How can a small helical protein cover exposed nonpolar side chains while also satisfying the charges and backbone groups around them, which would otherwise pair with water? This site on ribosome-binding factor A from Chlamydiota poses that problem to a 64-residue minibinder.

Target sequence: MQRKRIKRLNSLLKEVLADVVMKEVKDPRLAPLVTVTNVNISNDLHHAKVYVSIIGNDKEKRETLEALESGAGFIAISASKKVTMRYFPALIFKLDTTVEEQMKVDSLIEKIHREDEKRQTDNHS

Starting binder: PDEDEEILRRFFSPEEARAIVRPMRRLARRKGVPLSPEFVEENEPLLRLWLRENGRLLARRFAQ

The two are predicted to dock like this:
Amino acid sequence: MQRKRIKRLNSLLKEVLADVVMKEVKDPRLAPLVTVTNVNISNDLHHAKVYVSIIGNDKEKRETLEALESGAGFIAISASKKVTMRYFPALIFKLDTTVEEQMKVDSLIEKIHREDEKRQTDNHS
Amino acid sequence: PDEDEEILRRFFSPEEARAIVRPMRRLARRKGVPLSPEFVEENEPLLRLWLRENGRLLARRFAQ
């Protein structure tokens, strides 16, 4: 029902916004590899949170977010030409660090395993 | 023979390496580092995310 309509809109916007960001945003502050990972349109359809994963350090991530925010109007206009909506939502870009957080956990687990192996070896030495 | 693409092909398929070689080269240049196997490995999970999420766009390009 309305929940299914919102889910379809989020999927559609994710695809269209990924295309626009990849092909049409020319701002030099934009990092070369930006991934739209999720879109969450508000229930009243006036705003959409657009989550992006960015390969780069904190400065490069910040600059990329600034580029996306500065170009939000252009992005919305470009995307609106590719979908049928009565009013296109205002875009709010958010950083998605889920993958980096998982990499950090995986690295800690591996480090713990190496330290356990090292302690066992040192105890016999 | 593109040395950067050859490095990427150690981690990715030929199609995937072609899709990311230019943006990876730009990323390495911006960071002031060479596009090395170590640089690729550091970013591999995020590169796989990018390839996964942009797969429809890549399929359209390769369908040509």
């Amino acid at each position: 029902m309305q929940r299914k309509r919102i889910k379809r809109l989020n999927s559609l916007l994710k695809e269209v916004l990924a295309d626009v960001v990849m092909k049409e945003v020319k701002d030099p502050r934009l990092a070369p590899l930006v991934t739209v990972t999720n879109v969450n349109i508000s229930n009243d359809l006036h705003h959409a949170k657009v989550y992006v994963s960015i390969i780069g350090n904190d400065k490069e991530k910040r600059e990329t977010l600034e580029a996306l925010e500065s170009g939000a109007g252009f992005i919305a206009i470009s995307a609106s030409k590719k979908v049928t909506m009565r009013y296109f939502p205002a875009l709010i870009f958010k950083l998605d660090t889920t993958v980096e957080e998982q990499m950090k956990v995986d690295s800690l687990i591996e480090k713990i395993h190496r330290e356990d192996e090292k302690r066992q070896t040192d105890n016999h030495s | 023979p593109d040395e950067d693409e050859e490095i990427l092909r150690r981690f990715f398929s030929p199609e995937e390496a072609r899709a990311i070689v230019r943006p990876m080269r730009r990323l390495a240049r911006r960071k002031g580092v060479p596009l090395s196997p170590e640089f690729v490995e550091e970013n591999e999970p995020l590169l796989r995310l990018w390839l996964r999420e942009n797969g429809r766009l890549l399929a359209r390009r390769f369908a040509q």

Every complex here is a computed model, so structures and binding outcomes are predictions, not measurements. Each step mutates the running best binder, initially the starting design, and is compared with it.

Problem: What does Leu47Ile do in the binder's third helix?

Solution: The variant is predicted to bind more tightly and becomes the running best. Leucine rests against target Ile55, whereas isoleucine only grazes it, so the contacts do not explain the gain.

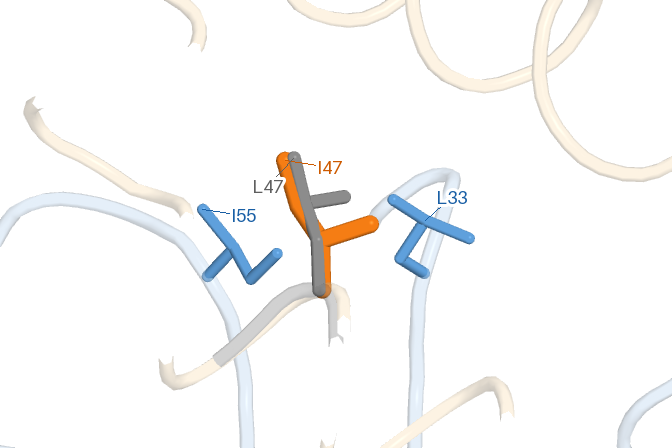
Leu47Ile, with the old side chain gray, the new one orange, and target Leu33 and Ile55 blue. Each close-up shows one of several predicted models, with close polar atoms joined by dashes; some don't hold up in repeat predictions, and the text doesn't count them.

Problem: How does Glu53Leu, in the same helix, fare?

Solution: It is predicted to bind far more weakly. Glutamate forms a salt bridge with target Lys14 and lies against target Thr35. The variant cannot be placed reliably, but leucine has no charge, so losing that pairing is a plausible cause.

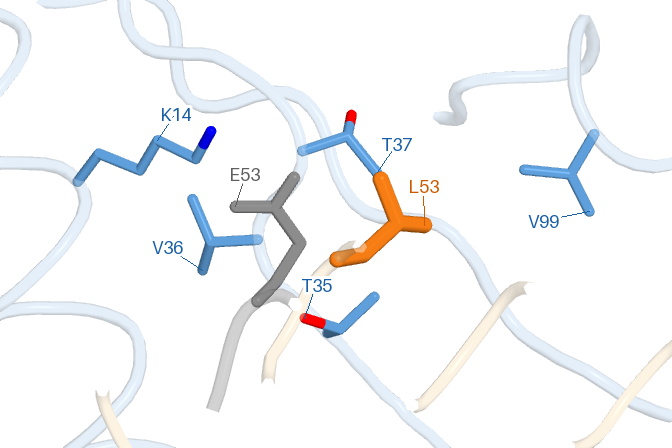
Glu53Leu with target Lys14, Thr35 and Thr37.

Problem: What follows from Leu27Gly in the second helix?

Solution: This design is predicted to bind more weakly. Leucine contacts target Pro32 and Ile55, while glycine merely brushes Pro32. Binder Pro23 and Arg26 also leave Pro32, and binder Lys31 loses its salt bridge to target Glu60. Despite new contacts elsewhere, the helix seems to need a side chain here for support.

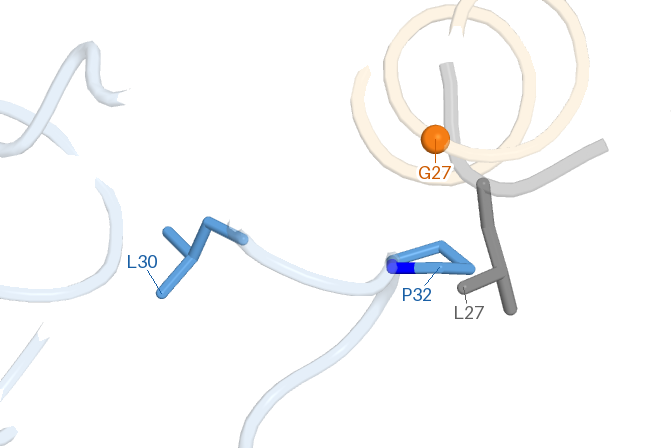
Leu27Gly near target Leu30 and Pro32, with the old binder overlaid on the new pose.

Problem: What is the effect of Arg30Lys + Lys31Gln + Leu46Gln + Trp50Gln, spanning both helices?

Solution: The combination is predicted to bind more weakly. Lys30 lacks arginine's hydrogen bond to the target Leu30 backbone, and Gln31 replaces the salt bridge to target Glu60 with a hydrogen bond. Gln46 and Gln50 both hydrogen-bond to target Ser53, but the former leaves target Glu100 and Met103, and the latter target Met22 and Val34. The polar bonds may not repay the lost packing, though no mutation is isolated.

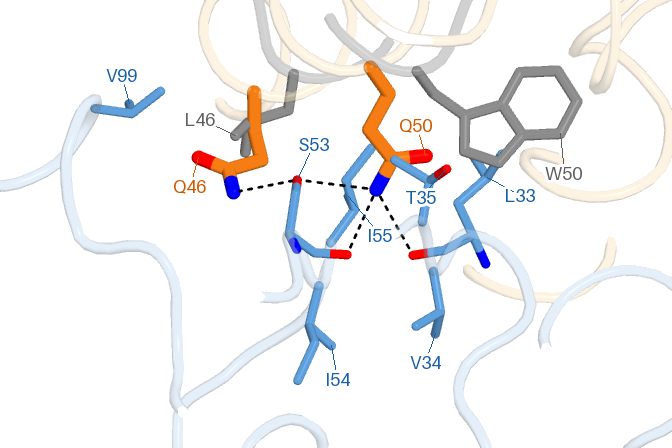
Trp50Gln + Leu46Gln with target Leu33, Val34, Ser53, Ile55 and Val99.

Problem: What happens with Trp50Tyr alone?

Solution: Predicted to bind more tightly, this becomes the running best. Tyrosine stays against target Leu33 and Val34 but gives up tryptophan's packing with target Met22 and Thr35 and its hydrogen bond to the Val34 backbone. Binder Leu27 now reaches target Leu33, so the smaller ring may let its neighbors settle better.

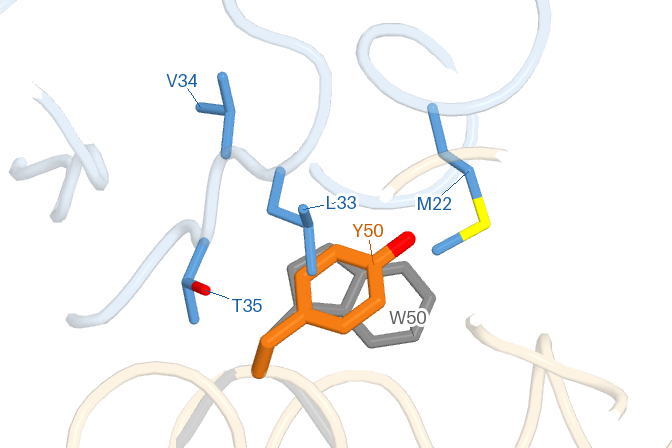
Trp50Tyr with target Met22, Leu33, Val34 and Thr35.

Problem: How does the third helix respond to Glu42Ser + Ile47Val + Leu49Tyr + Arg61Gln?

Solution: The binder is predicted to bind much more weakly. Tyr49 extends leucine's contact with target Thr35 to Thr37 and Val99, while Val47 only skims the surface and positions 42 and 61 lose faint contacts. Binder Leu27 leaves target Leu33, and binder Asn43 leaves target Ile55. These losses may outweigh the new packing.

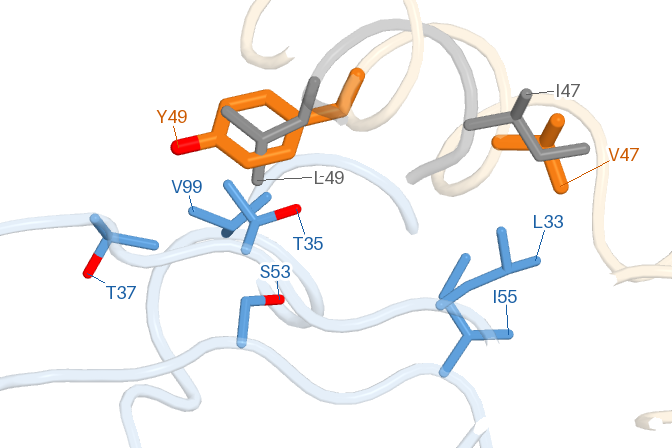
Leu49Tyr + Ile47Val with target Leu33, Thr35, Thr37, Ile55 and Val99.

Problem: What comes of Pro45Arg + Leu46Arg + Ile47Trp + Arg60Gln?

Solution: This variant is predicted to bind far more weakly, and no dependable complex emerges. In the running best, Pro45 meets target Met103, and Leu46 sits among target Ile55, Val99, Glu100 and Met103. Added charge and bulk probably suit this largely nonpolar patch poorly, even if replacing binder Arg60 relieves repulsion from target Lys23.

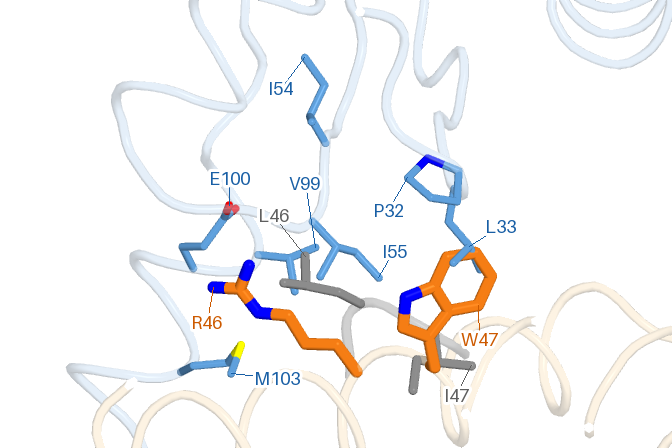
Leu46Arg + Ile47Trp overlaid on the earlier pose, near target Leu33, Ile55, Val99 and Met103.

Problem: What does Glu6Ala + Ala19Leu + Lys31Gln + Arg61Tyr do?

Solution: The design is predicted to bind more tightly, and all four mutations carry forward. Where Arg61 only grazes target Met22, Tyr61 hydrogen-bonds to target Asp19 and leans on target Lys23. Gln31 exchanges the salt bridge to target Glu60 for a hydrogen bond and packing. Positions 6 and 19 make no lasting target contact, and binder Leu49 loosens from target Thr35. Tyr61 is an appealing explanation, but its contribution is not isolated.

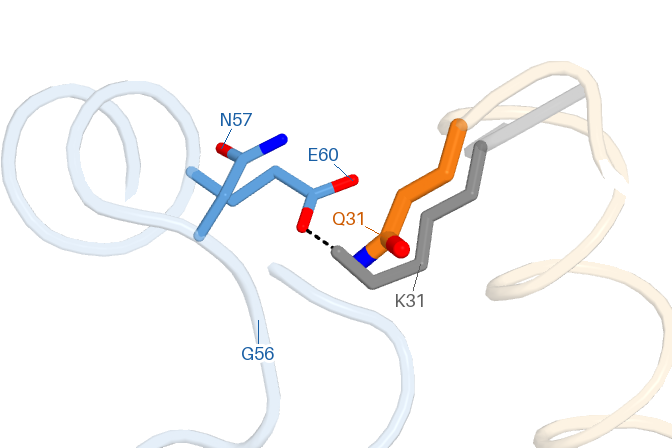
Lys31Gln with target Gly56, Asn57 and Glu60.

Problem: How does Pro23Leu, in the second helix, compare?

Solution: It is predicted to bind much more weakly. Proline fits against target Pro32 and Leu33, whereas leucine hardly reaches Leu33. Binder Leu27 also loses target Leu33 and Ile55, suggesting that the compact ring helps seat the helix against the target loop.

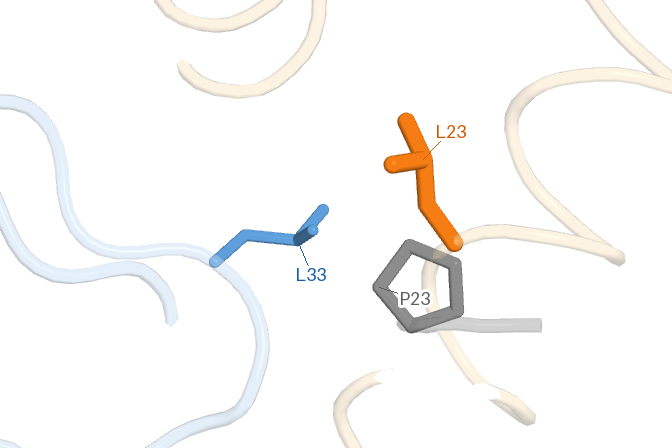
Pro23Leu near target Leu33, with the old binder overlaid on the new pose.

Problem: What about Leu27Pro, one turn along?

Solution: The mutant is predicted to bind far more weakly. Leucine's contacts with target Pro32, Leu33 and Ile55 vanish, and binder Pro23 and Arg26 lose their packing on that loop. Proline is shorter and lacks a backbone hydrogen-bond donor, so it may also distort the helix.

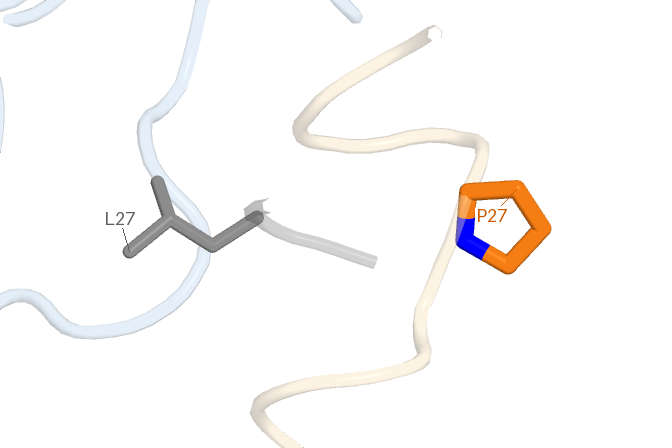
Leu27Pro, with the old binder overlaid on the new pose and no target residue close enough to draw.

Problem: What is the effect of Leu49Ala?

Solution: With alanine, the design is predicted to bind more weakly. Leucine lightly touches target Thr35, Thr37, Ser53 and Val99, and alanine keeps only the last. Even glancing contacts may add up.

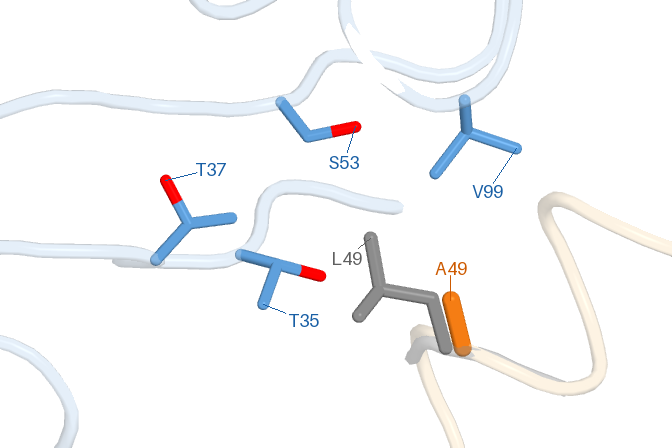
Leu49Ala with target Thr35, Thr37, Ser53 and Val99.

Problem: How does Ile47Trp fare by itself?

Solution: It is predicted to bind much more weakly. Isoleucine just grazes target Ile55, while tryptophan presses against both Ile55 and Leu33. However, binder Pro23 loses target Pro32, and binder Met24 loses target Leu33. The large ring may crowd the second helix out of place.

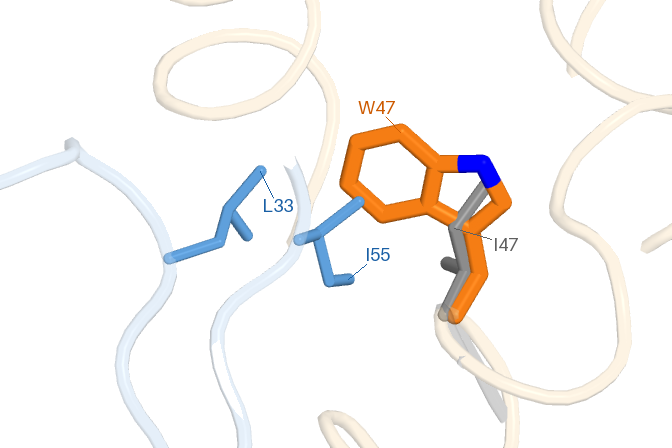
Ile47Trp with target Leu33 and Ile55.

Problem: What results from Gln31Lys + Ser36Thr + Tyr50Phe + Leu57Glu?

Solution: This set is predicted to bind far more weakly. Lys31 regains the salt bridge to target Glu60, Phe50 retains tyrosine's packing, and loop position 36 stays off the interface. Glu57 trades leucine's packing on target Ala18, Asp19 and Met22 for a place near the negative target Glu15, and binder Tyr61 loses its hydrogen bond. Repulsion and lost packing are likely contributors.

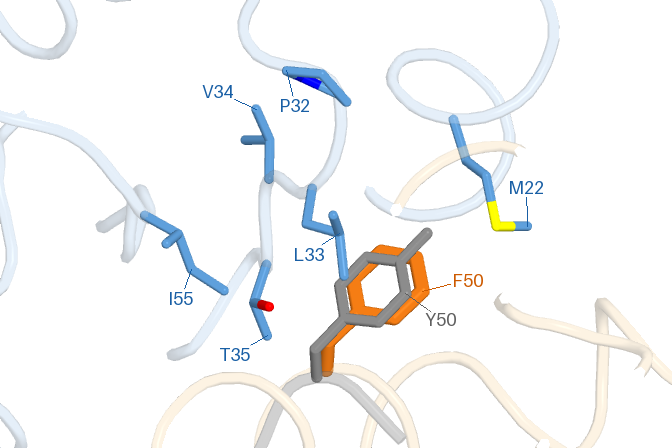
Tyr50Phe with target Met22, Leu33 and Val34.

Problem: What does Leu57Tyr do?

Solution: The variant is predicted to bind more weakly. Tyrosine leaves target Ala18 and Asp19 and only skims Met22, while binder Tyr61 loses its bond to Asp19. Leucine's shape appears to fit this target helix better.

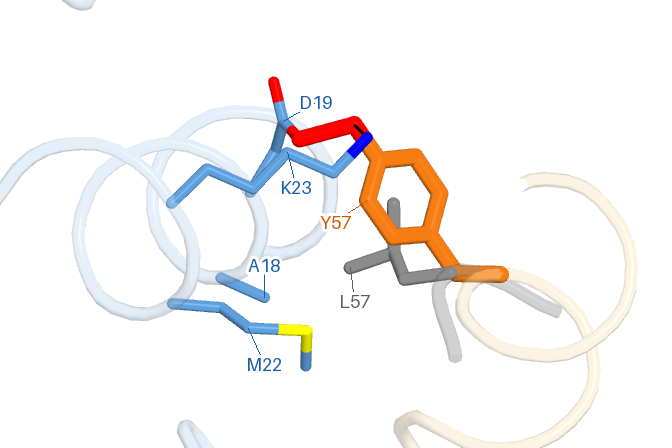
Leu57Tyr with target Ala18, Asp19, Met22 and Lys23.

Problem: What happens with Pro23His?

Solution: It is predicted to bind much more weakly. Histidine hydrogen-bonds to the target Pro32 backbone but gives up proline's packing, and binder Met24 and Leu27 both leave target Leu33. As with leucine, a larger residue here seems to unsettle its neighbors.

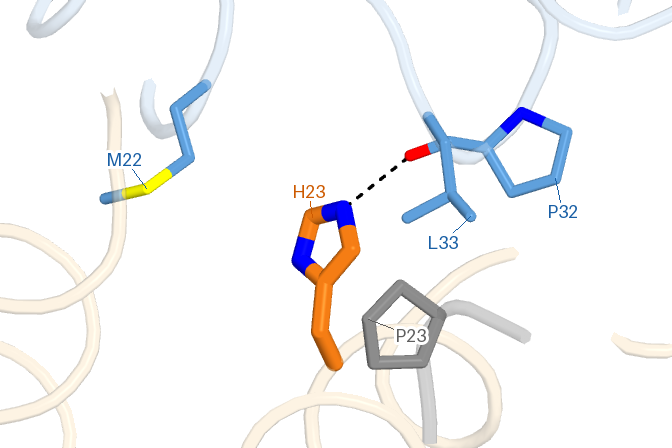
Pro23His near target Met22, Pro32 and Leu33, with the old binder overlaid on the new pose.

Problem: How does Leu49Met + Tyr50His + Asn54Asp + Leu58Phe compare?

Solution: The combination is predicted to bind far more weakly. Met49 settles on target Thr37 and Val99, His50 adds hydrogen bonds to target Thr35 and Ser53, Asp54 keeps asparagine's bond to Thr35, and Phe58 gains target Leu33 as binder Leu27 loses it. These richer contacts do not explain the result, although burying charged or polar groups may be costly.

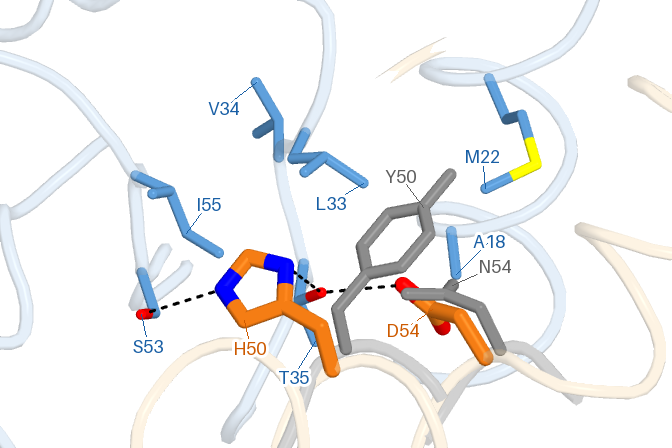
Tyr50His + Asn54Asp with target Met22, Leu33, Thr35 and Ser53.

Problem: What follows from Gln31Arg + Leu46His + Tyr50Met + Asn54Phe?

Solution: Predicted to bind much more weakly, this variant has no reliable placement. The step replaces the binder's hydrogen-bond partners for target Glu60 and Thr35, its leucine against target Val99 and its ring against target Leu33 and Val34. Any of these changes could matter.

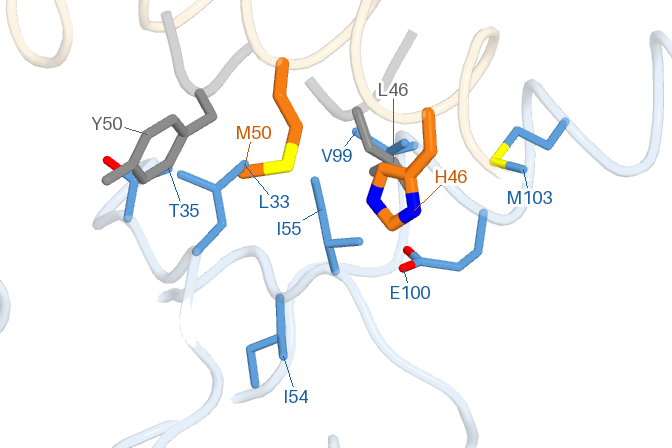
Leu46His + Tyr50Met with target Leu33, Thr35, Ile55 and Val99.

Problem: What does Phe62Tyr do near the binder's C-terminus?

Solution: The design is predicted to bind about as tightly, and the running best keeps phenylalanine. Neither ring makes sustained contact with the target, so the added hydroxyl presumably matters little.

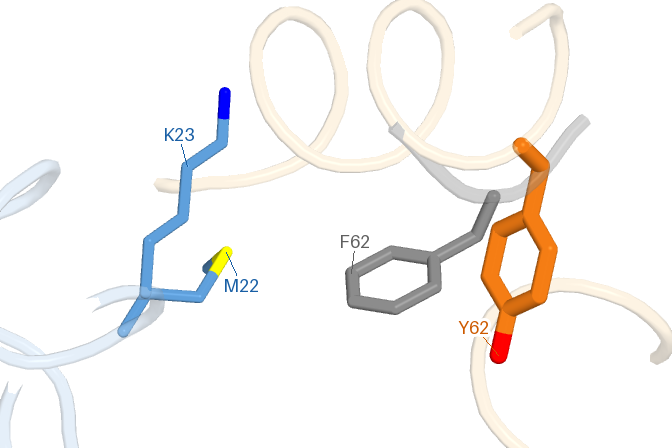
Phe62Tyr with target Met22 and Lys23.

Problem: How does Leu27Lys fare?

Solution: It is predicted to bind more weakly. Lysine retains contact with target Pro32, Leu33 and Ile55, adding a hydrogen bond to the Ile55 backbone and a salt bridge to target Glu60. Binder Gln31, however, loses its bond to Glu60. That competition, and the cost of stripping water from a charge, may outweigh the additions.

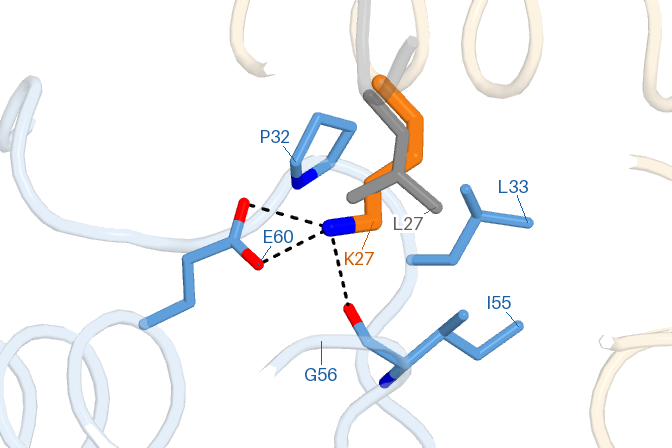
Leu27Lys with target Pro32, Leu33, Ile55 and Glu60.

The overall best carries Glu6Ala + Ala19Leu + Lys31Gln + Leu47Ile + Trp50Tyr + Arg61Tyr. It is predicted to bind far more tightly than the starting design, with a confidently modeled interface.

Final binder: PDEDEAILRRFFSPEEARLIVRPMRRLARRQGVPLSPEFVEENEPLIRLYLRENGRLLARYFAQ

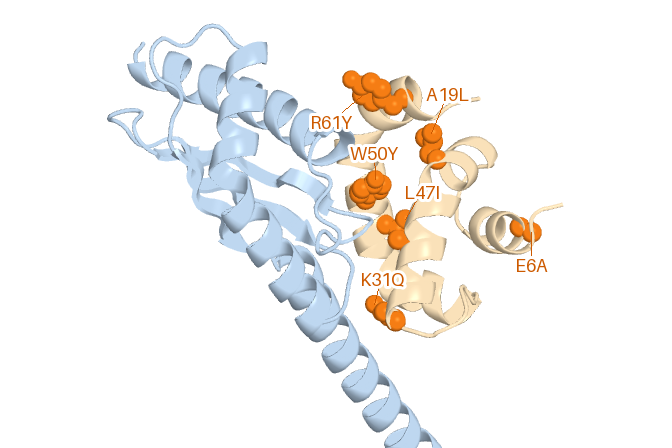
The final complex, with the target pale blue, the binder pale orange and the mutated side chains as orange spheres.

The predictions favor closely fitted nonpolar contacts from the binder's second and third helices. Compact Pro23 and aliphatic Leu27 cover target Pro32 and Leu33, Leu46 meets the patch around target Ile55 and Val99, and Leu57 and Leu58 cover target Met22. Isoleucine is preferred at binder position 47, leucine over alanine at 49, and tyrosine over tryptophan at 50.

The favored design also pairs binder Glu53 with target Lys14, while binder Gln31, Asn54 and Tyr61 hydrogen-bond to target Glu60, Thr35 and Asp19, respectively, though those three positions are only tested in combinations. The models discourage extra bulk at binder positions 23, 47 and 57, glycine, proline or lysine at 27, and a nonpolar replacement at 53. An added hydrogen bond or salt bridge is no assurance of tighter predicted binding when it disturbs the surrounding fit.